The target is an NTPase from Ignavibacteria bacterium, possibly a single domain of it.

Target sequence: MNKKIFIYSDKVKSGKTTNLFRWITKQDSVAGILQPVVDEKRFIYSIVDKNLIQLQIDEEQSKKLAENELVRIGSYIFLKSGFEKAQQILKRDLEKNFKWFIVDEIGPLELNGDGLEPTFSEFLTTLHNIESNLVLVVRDKLLSEVIKKYNLEDKFELWKPALNDLQNLTENLL

Starting nanobody, numbered sequentially along the chain: QVQLVESGGGLVQVGGSLRLSCVVSGSTGVPIYFGWYRQAPGKRREMVADILLDGSAEYAGSVKGRFTISRDNAKKTSYLQMNNVKPEDTGVYYCRLSQSGSYWGQGTQVTVSS

Co-folded model of the target and the binder:
């Protein structure tokens, strides 16, 4: 069987999500979620629904919510409901058999059983039944831990999106 | 069905400013991409600027430092602020939702006069 798991790994703030957005604009069969920063706050973006889902909030907003509605890591405050919606999207859209499926990102929360867990672990168990190519976004410093936690040894390829503007310029000619 | 409407074009003096808008309507979500292109008479269409959903923008060298692209995700709108305009900025300006494909808006005419 061909390998179905591609890991896009690079340093923090290397523009991985931005590069994926630009790459997605060149593809015709992509699903999944990304976590863009918009106006200094992180969101969930559903590729299929084409919507932004609130994820990161500030301290003032958090005061209106119970602690069991929140996920805290460092100075960041996230809505649990944002991750719950992301988990629903992962379950719903994987079975639609898109050519590419993006999970941006697997990080410290998932390593500790939070964020996209448990859904992401369950998602991996179903991938062998699906034709999709999975793209996982992982910070370089966490790559070894992610490979170990999810038993990905010999099951993935390191990957980067191809970014080339020459095709776009050519298509703009008559 | 998705539709693009460019607006804000017109006559502007050399060194002046103009702001273009591109509004997306129809049954679509928040676009990942807005691109602004222009076509002068007798010339090819060229990219002017584009912007991704996260606000990351790129500019053609000829407009860098003079034009600013922005977007409002809630309004599904992109803006092109044109400052310090030059005669070579004259042309029809178009908006796109992808870097490829055949869909274009109707365009908006910008004419720079001395």
């Amino acid at each position: 069987m061909n390998k179905k798991i591609f890991i896009y790994s690079d340093k923090v703030k290397s523009g991985k999500t931005t590069n994926l957005f630009r790459w997605i604009t060149k593809q015709d069969s992509v699903a999944g979620i990304l976590q863009p920063v918009v106006d200094e706050k992180r969101f969930i973006y559903s590729i299929v629904d084409k919507n932004l889902i609130q994820l990161q909030i500030d301290e003032e907003q958090s005061k209106k919510l119970a602690e069991n509605e929140l996920v805290r890591i460092g100075s960041y405050i996230f809505l649990k409901s944002g991750f719950e919606k992301a988990q629903q999207i992962l379950k719903r859209d994987l079975e639609k058999n898109f050519k590419w499926f993006i999970v941006d990102e697997i990080g410290p929360l998932e390593l500790n059983g939070d964020g996209l867990e448990p859904t992401f672990s369950e998602f991996l168990t179903t991938l062998h039944n699906i034709e999709s190519n999975l793209v996982l976004v992982v910070r370089d410093k966490l790559l070894s831990e992610v490979i170990k936690k999810y038993n990905l040894e010999d099951k993935f390829e390191l990957w980067k999106p191809a970014l080339n503007d020459l095709q776009n310029l050519t298509e703009n000619l008559l | 069905q998705v539709q693009l409407v460019e607006s804000g074009g017109g006559l502007v003096q050399v060194g002046g400013s103009l702001r273009l808008s591109c509004v997306v309507s129809g049954s679509t979500g928040v676009p990942i991409y807005f691109g602004w292109y222009r076509q002068a008479p007798g010339k090819r269409r060229e990219m002017v600027a584009d912007i991704l959903l996260d606000g990351s923008a790129e500019y053609a060298g000829s407009v860098k430092g003079r034009f600013t692209i922005s977007r409002d995700n809630a309004k599904k709108t992109s803006y092109l602020q044109m400052n310090n305009v030059k005669p070579e900025d004259t042309g029809v300006y178009y908006c796109r939702l992808s870097q490829s494909g055949s869909y274009w808006g109707q365009g908006t005419q910008v004419t720079v006069s001395s």

All structures and binding outcomes here are computer predictions rather than measurements.

Leu52Val, in the nanobody's CDR2, is favored by the calculation and becomes the running best. Leucine lies against Thr18, Phe21 and Arg22 of a target helix, while valine keeps only the latter two. The contacts do not explain the gain, though a shorter, β-branched side chain may sit more comfortably against the helix.

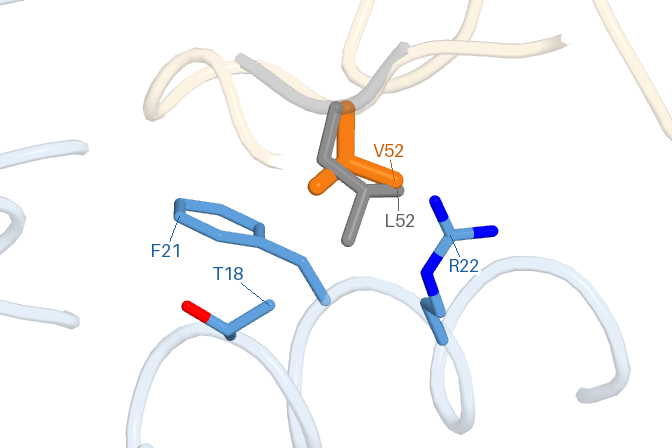
Leu52Val beside target Thr18, Phe21 and Arg22, with the old side chain gray, the new one orange and target residues blue. The close-ups each come from a single predicted structure, whose polar contacts are dashed; the text goes by what most predictions agree on, which may be fewer bonds.

Pro31Leu, in CDR1, leaves the modelled interaction about the same and is not kept. Neither residue touches the target consistently. Nearby contacts shift, with binder Val30 losing a backbone hydrogen bond to target Tyr45 but meeting target Asn51 and Leu52, to no net advantage.

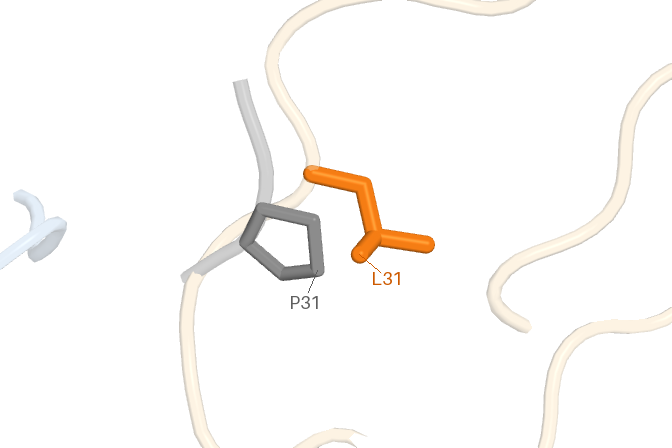
Pro31Leu, with no target residue close enough to draw.

Tyr33Arg/Asp50Thr is strongly disfavored by the calculation, and the running best stands. Binder Tyr33 rests on target Thr25, and binder Asp50 forms a salt bridge with target Arg22. The variant has no reliable docked structure. Removing Arg22's counter-charge while adding a positive charge nearby is a plausible cause, but the two effects cannot be separated.

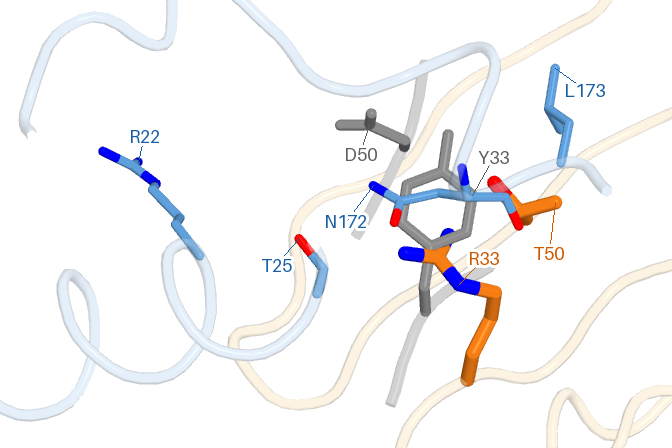
Tyr33Arg/Asp50Thr with target Arg22, Thr25, Asn172 and Leu173.

With Ser56Asn, in CDR2, the modelled interaction gets stronger, and the mutation is carried forward. Like serine, asparagine touches target Thr18 and hydrogen-bonds through its backbone to target Arg22. It adds a second bond to that arginine, which may explain the gain, since an amide oxygen is a good acceptor for a guanidinium group. Binder Arg44, in the framework, also picks up target Leu173.

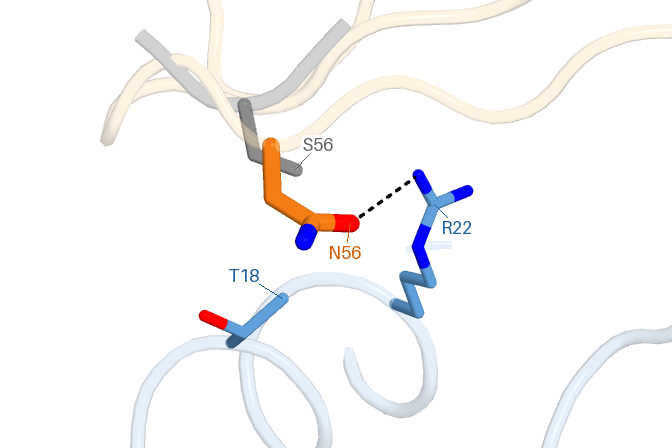
Ser56Asn with target Thr18 and Arg22.

Thr28Val is predicted to be harmless but no help, and is set aside. This CDR1 position makes no lasting contact with either side chain, so trading a hydroxyl for a methyl has little to act on. The contact between binder Arg44 and target Leu173 disappears without evident cost.

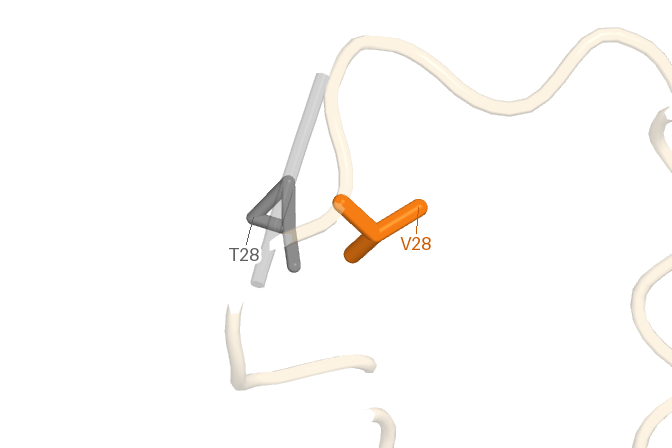
Thr28Val, with no target residue within drawing range.

Val30Thr/Tyr33Ile is expected to be a stronger binder and takes over as the running best. Binder Thr30 retains the backbone-to-backbone hydrogen bond with target Lys50 but loses the bond to target Tyr45. Binder Ile33 touches both Arg22 and Thr25 of the target, where tyrosine reached only Thr25.

Around them, binder Ile32 gains target Thr25, binder Val52 gains target Thr18, and binder Arg44 moves from target Leu173 to Glu171. Binder Asn56 gives up both bonds to target Arg22. Closer packing along the helix may outweigh the lost hydrogen bonds, although neither mutation can be credited alone.

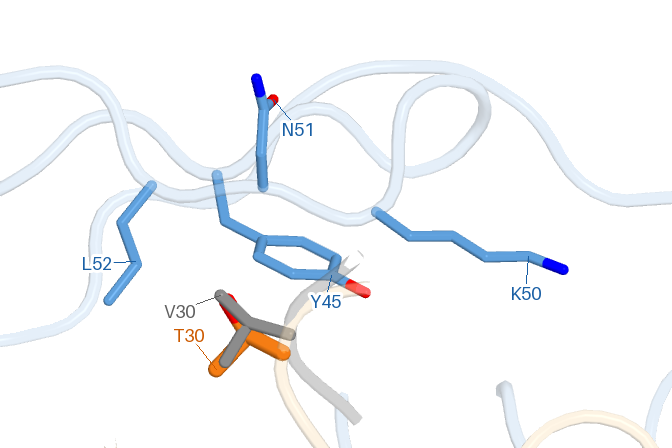
Val30Thr with target Tyr45, Lys50, Asn51 and Leu52.

Ile33Tyr/Asp54Lys is predicted to be very harmful and is discarded. It replaces the isoleucine lying on target Arg22 and Thr25, along with the CDR2 aspartate that hydrogen-bonds to target Thr18, and no dependable binding mode emerges. Earlier designs dock with Tyr33, which casts suspicion on lysine, a side chain unable to accept a hydrogen bond. The tyrosine may still share the blame.

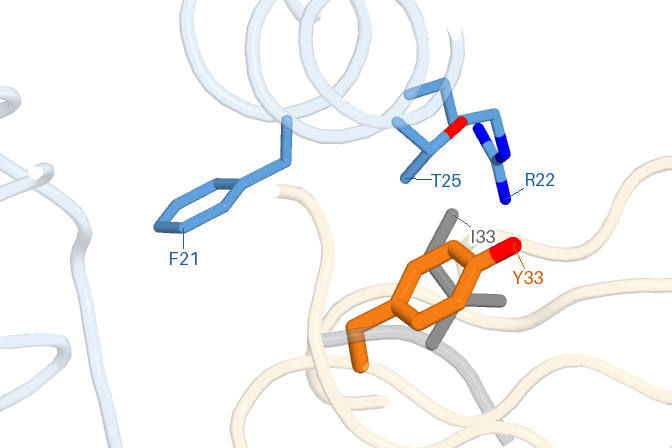
Ile33Tyr with target Phe21, Arg22 and Thr25.

Thr30Glu makes little difference to predicted binding, so threonine stays. Glutamate preserves the main-chain bond to target Lys50 and adds contact with target Asn51 and Leu52, while binder Arg44 leaves target Glu171. A bond between backbones can survive a change of side chain, which probably accounts for the tolerance.

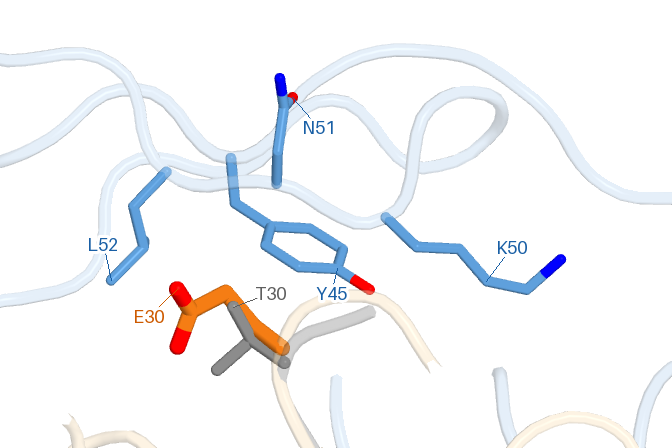
Thr30Glu with target Tyr45, Lys50, Asn51 and Leu52.

The calculation is indifferent to Glu58Leu, in CDR2, and it is not adopted. Glutamate forms a salt bridge with target Arg22 in the starting design but only grazes it in the running best. Leucine packs against the arginine instead, and binder Arg44 again loses target Glu171. By this stage, the charge at position 58 appears dispensable.

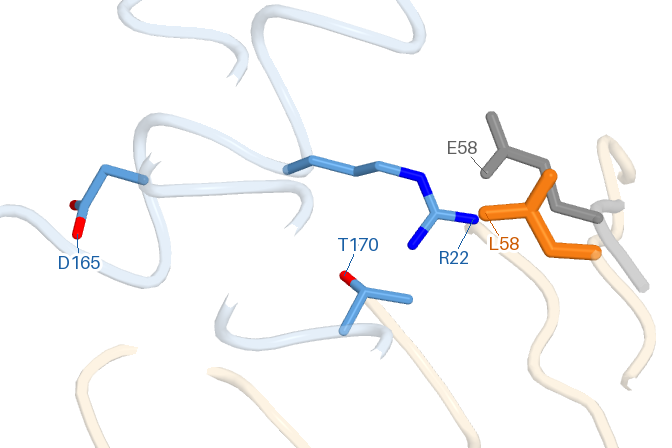
Glu58Leu with target Arg22, Asp165 and Thr170.

Ser100Thr, in CDR3, is predicted to be neutral and is left behind. Both residues merely brush target Thr25 and Gln27, so the extra methyl finds little to pack against. The contact of binder Arg44 with target Glu171 also lapses here, suggesting that it contributes little.

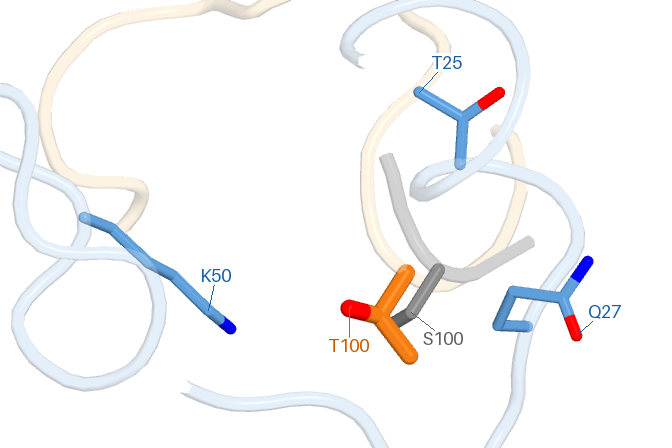
Ser100Thr with target Thr25, Gln27 and Lys50.

Ile32Lys/Asp54Asn is expected to be a much weaker binder and is dropped. In the running best, binder Ile32 nestles against a largely nonpolar patch formed by target Phe21, Ile24, Thr25 and Tyr45, while binder Asp54 bonds to target Thr18. The variant cannot be placed with confidence. Burying a lysine's charge in that patch would be costly, but neutralizing the aspartate could matter too.

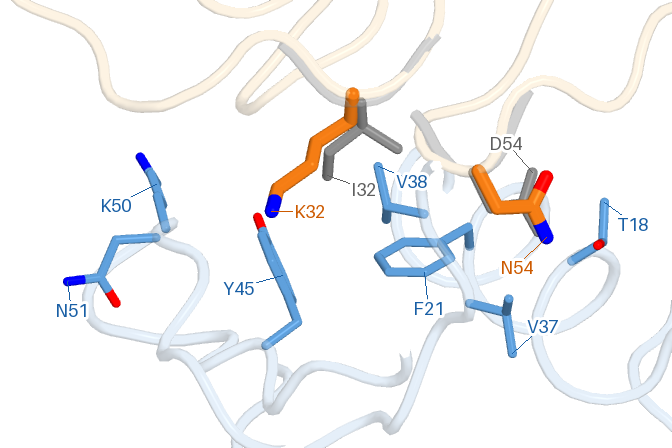
Ile32Lys/Asp54Asn laid onto the earlier design's pose, with target Thr18, Phe21, Val37, Val38, Tyr45, Lys50 and Asn51.

With Thr30Gln, the modelled interaction is essentially unchanged, and threonine is retained. The backbone bond to target Lys50 persists, as it does with valine, threonine and glutamate. Target Glu171 exchanges its contact with binder Arg44 for a salt bridge with binder Arg96, without overall benefit.

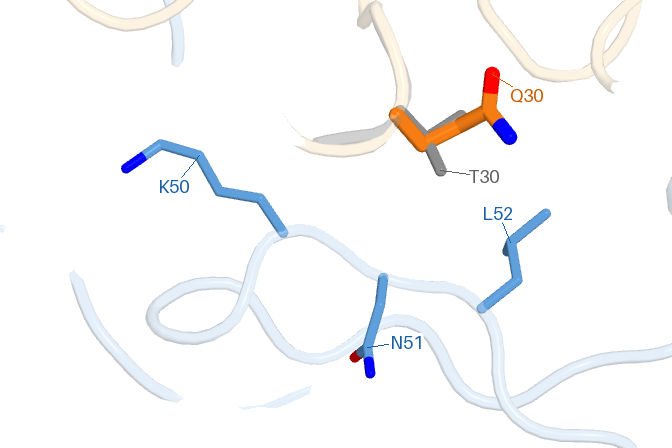
Thr30Gln with target Lys50, Asn51 and Leu52.

The calculation heavily disfavors Asp50Arg/Asp54Ser, which is not carried forward. Both CDR2 aspartates go, one the salt-bridge partner of target Arg22 and the other the hydrogen-bond partner of target Thr18, and no credible docking remains. An arginine facing Arg22 would presumably turn attraction into repulsion. Neither aspartate is ever mutated alone, however, so their individual importance is uncertain.

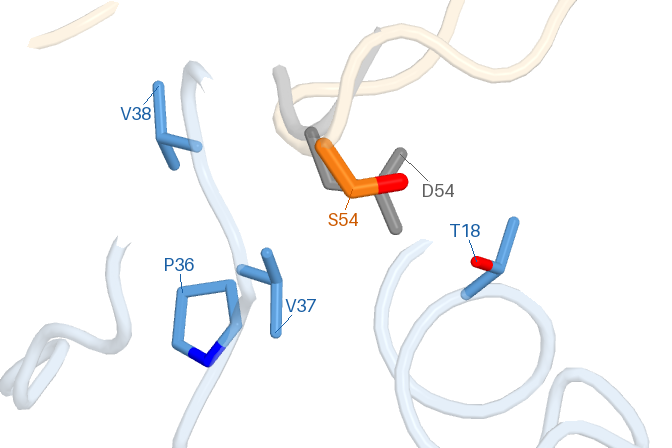
Asp54Ser laid onto the earlier design's pose, with target Thr18, Pro36, Val37 and Val38.

Ile33Phe makes the modelled interaction far weaker, and isoleucine remains. The ring only skims target Arg22 and Thr25, where isoleucine packs against both, and neighboring binder Ile32 loses target Ile24. New contacts from binder Thr30 to target Tyr45 and from binder Gln99 to target Lys50 do not compensate. A compact, branched side chain seems to fit this helix better than a ring, consistent with the earlier gain when Tyr33 was replaced.

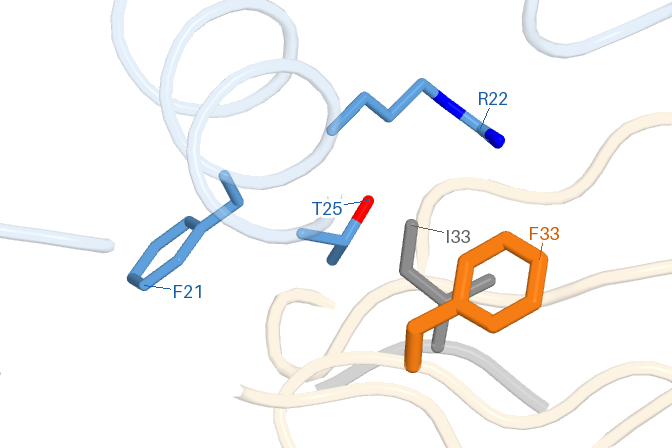
Ile33Phe with target Phe21, Arg22 and Thr25.

Leu53Phe, in CDR2, is predicted to be severely harmful and is rejected. Leucine sits against target Phe21, Pro36 and Tyr45. Phenylalanine keeps all three and also reaches target Val38 and Leu52, while binder Arg44 loses target Glu171. These contacts do not account for so large a decline. The rigid ring may fit the site poorly despite touching more of it.

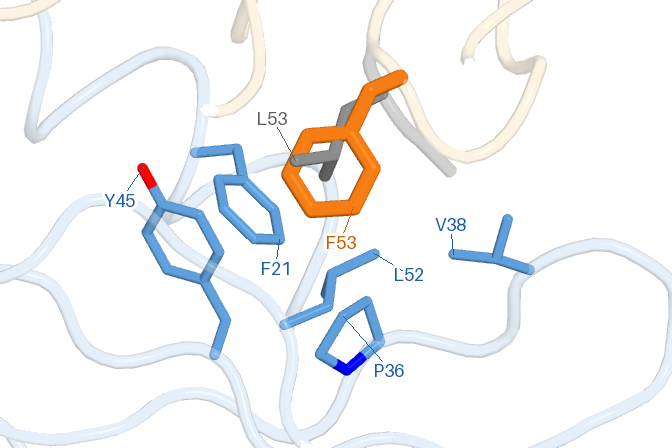
Leu53Phe with target Phe21, Pro36, Val38, Tyr45 and Leu52.

Leu53Arg/Ser100Asp is expected to bind far more weakly and does not replace the running best. Binder Leu53 occupies the hydrophobic site at target Phe21, Pro36 and Tyr45, whereas binder Ser100 scarcely meets target Thr25 and Gln27. The variant yields no trustworthy complex. A charged arginine in the nonpolar site is the likelier cause, although an effect of the aspartate cannot be excluded.

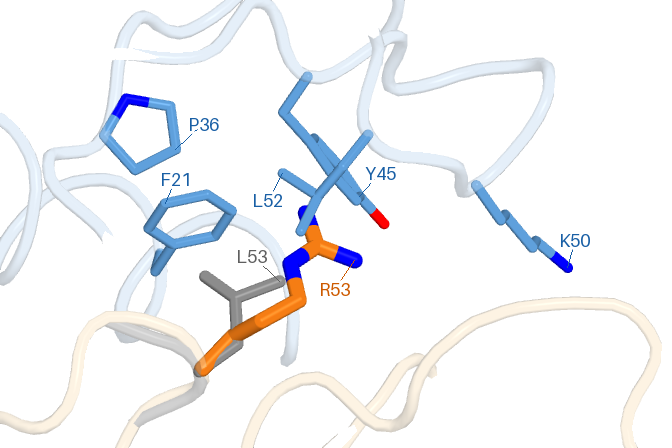
Leu53Arg laid onto the earlier design's pose, with target Phe21, Pro36, Tyr45, Lys50 and Leu52.

The best design overall is Val30Thr/Tyr33Ile/Leu52Val/Ser56Asn. It has a confidently modelled interface and is predicted to bind much more strongly than the starting nanobody.

Final sequence: QVQLVESGGGLVQVGGSLRLSCVVSGSTGTPIIFGWYRQAPGKRREMVADIVLDGNAEYAGSVKGRFTISRDNAKKTSYLQMNNVKPEDTGVYYCRLSQSGSYWGQGTQVTVSS

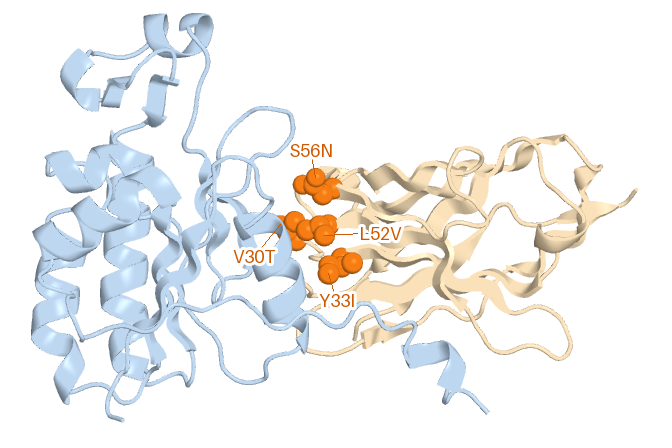
The final complex, with the target pale blue, the binder pale orange and side chains that differ from the start as orange spheres.

Against this target, the predictions favor compact aliphatic side chains along the helix bearing Thr18, Phe21, Arg22 and Thr25, and on the adjoining surface at Pro36 and Tyr45. The nanobody supplies these as Ile32, Ile33, Val52 and Leu53. Polar partners complete the fit: binder Asp50 pairs with target Arg22, binder Asp54 and Asn56 both hydrogen-bond to target Thr18 in the final model, and the backbone at binder position 30 bonds to target Lys50.

Binder positions 28, 30, 31, 58 and 100 tolerate the single mutations tried, and framework contacts near the target's C-terminus come and go with little predicted effect. The calculation argues against phenylalanine at binder position 33 or 53. Less certainly, because the evidence comes from paired mutations, it also argues against removing the aspartates at 50 and 54 or putting positive charge at 32, 33 or 53.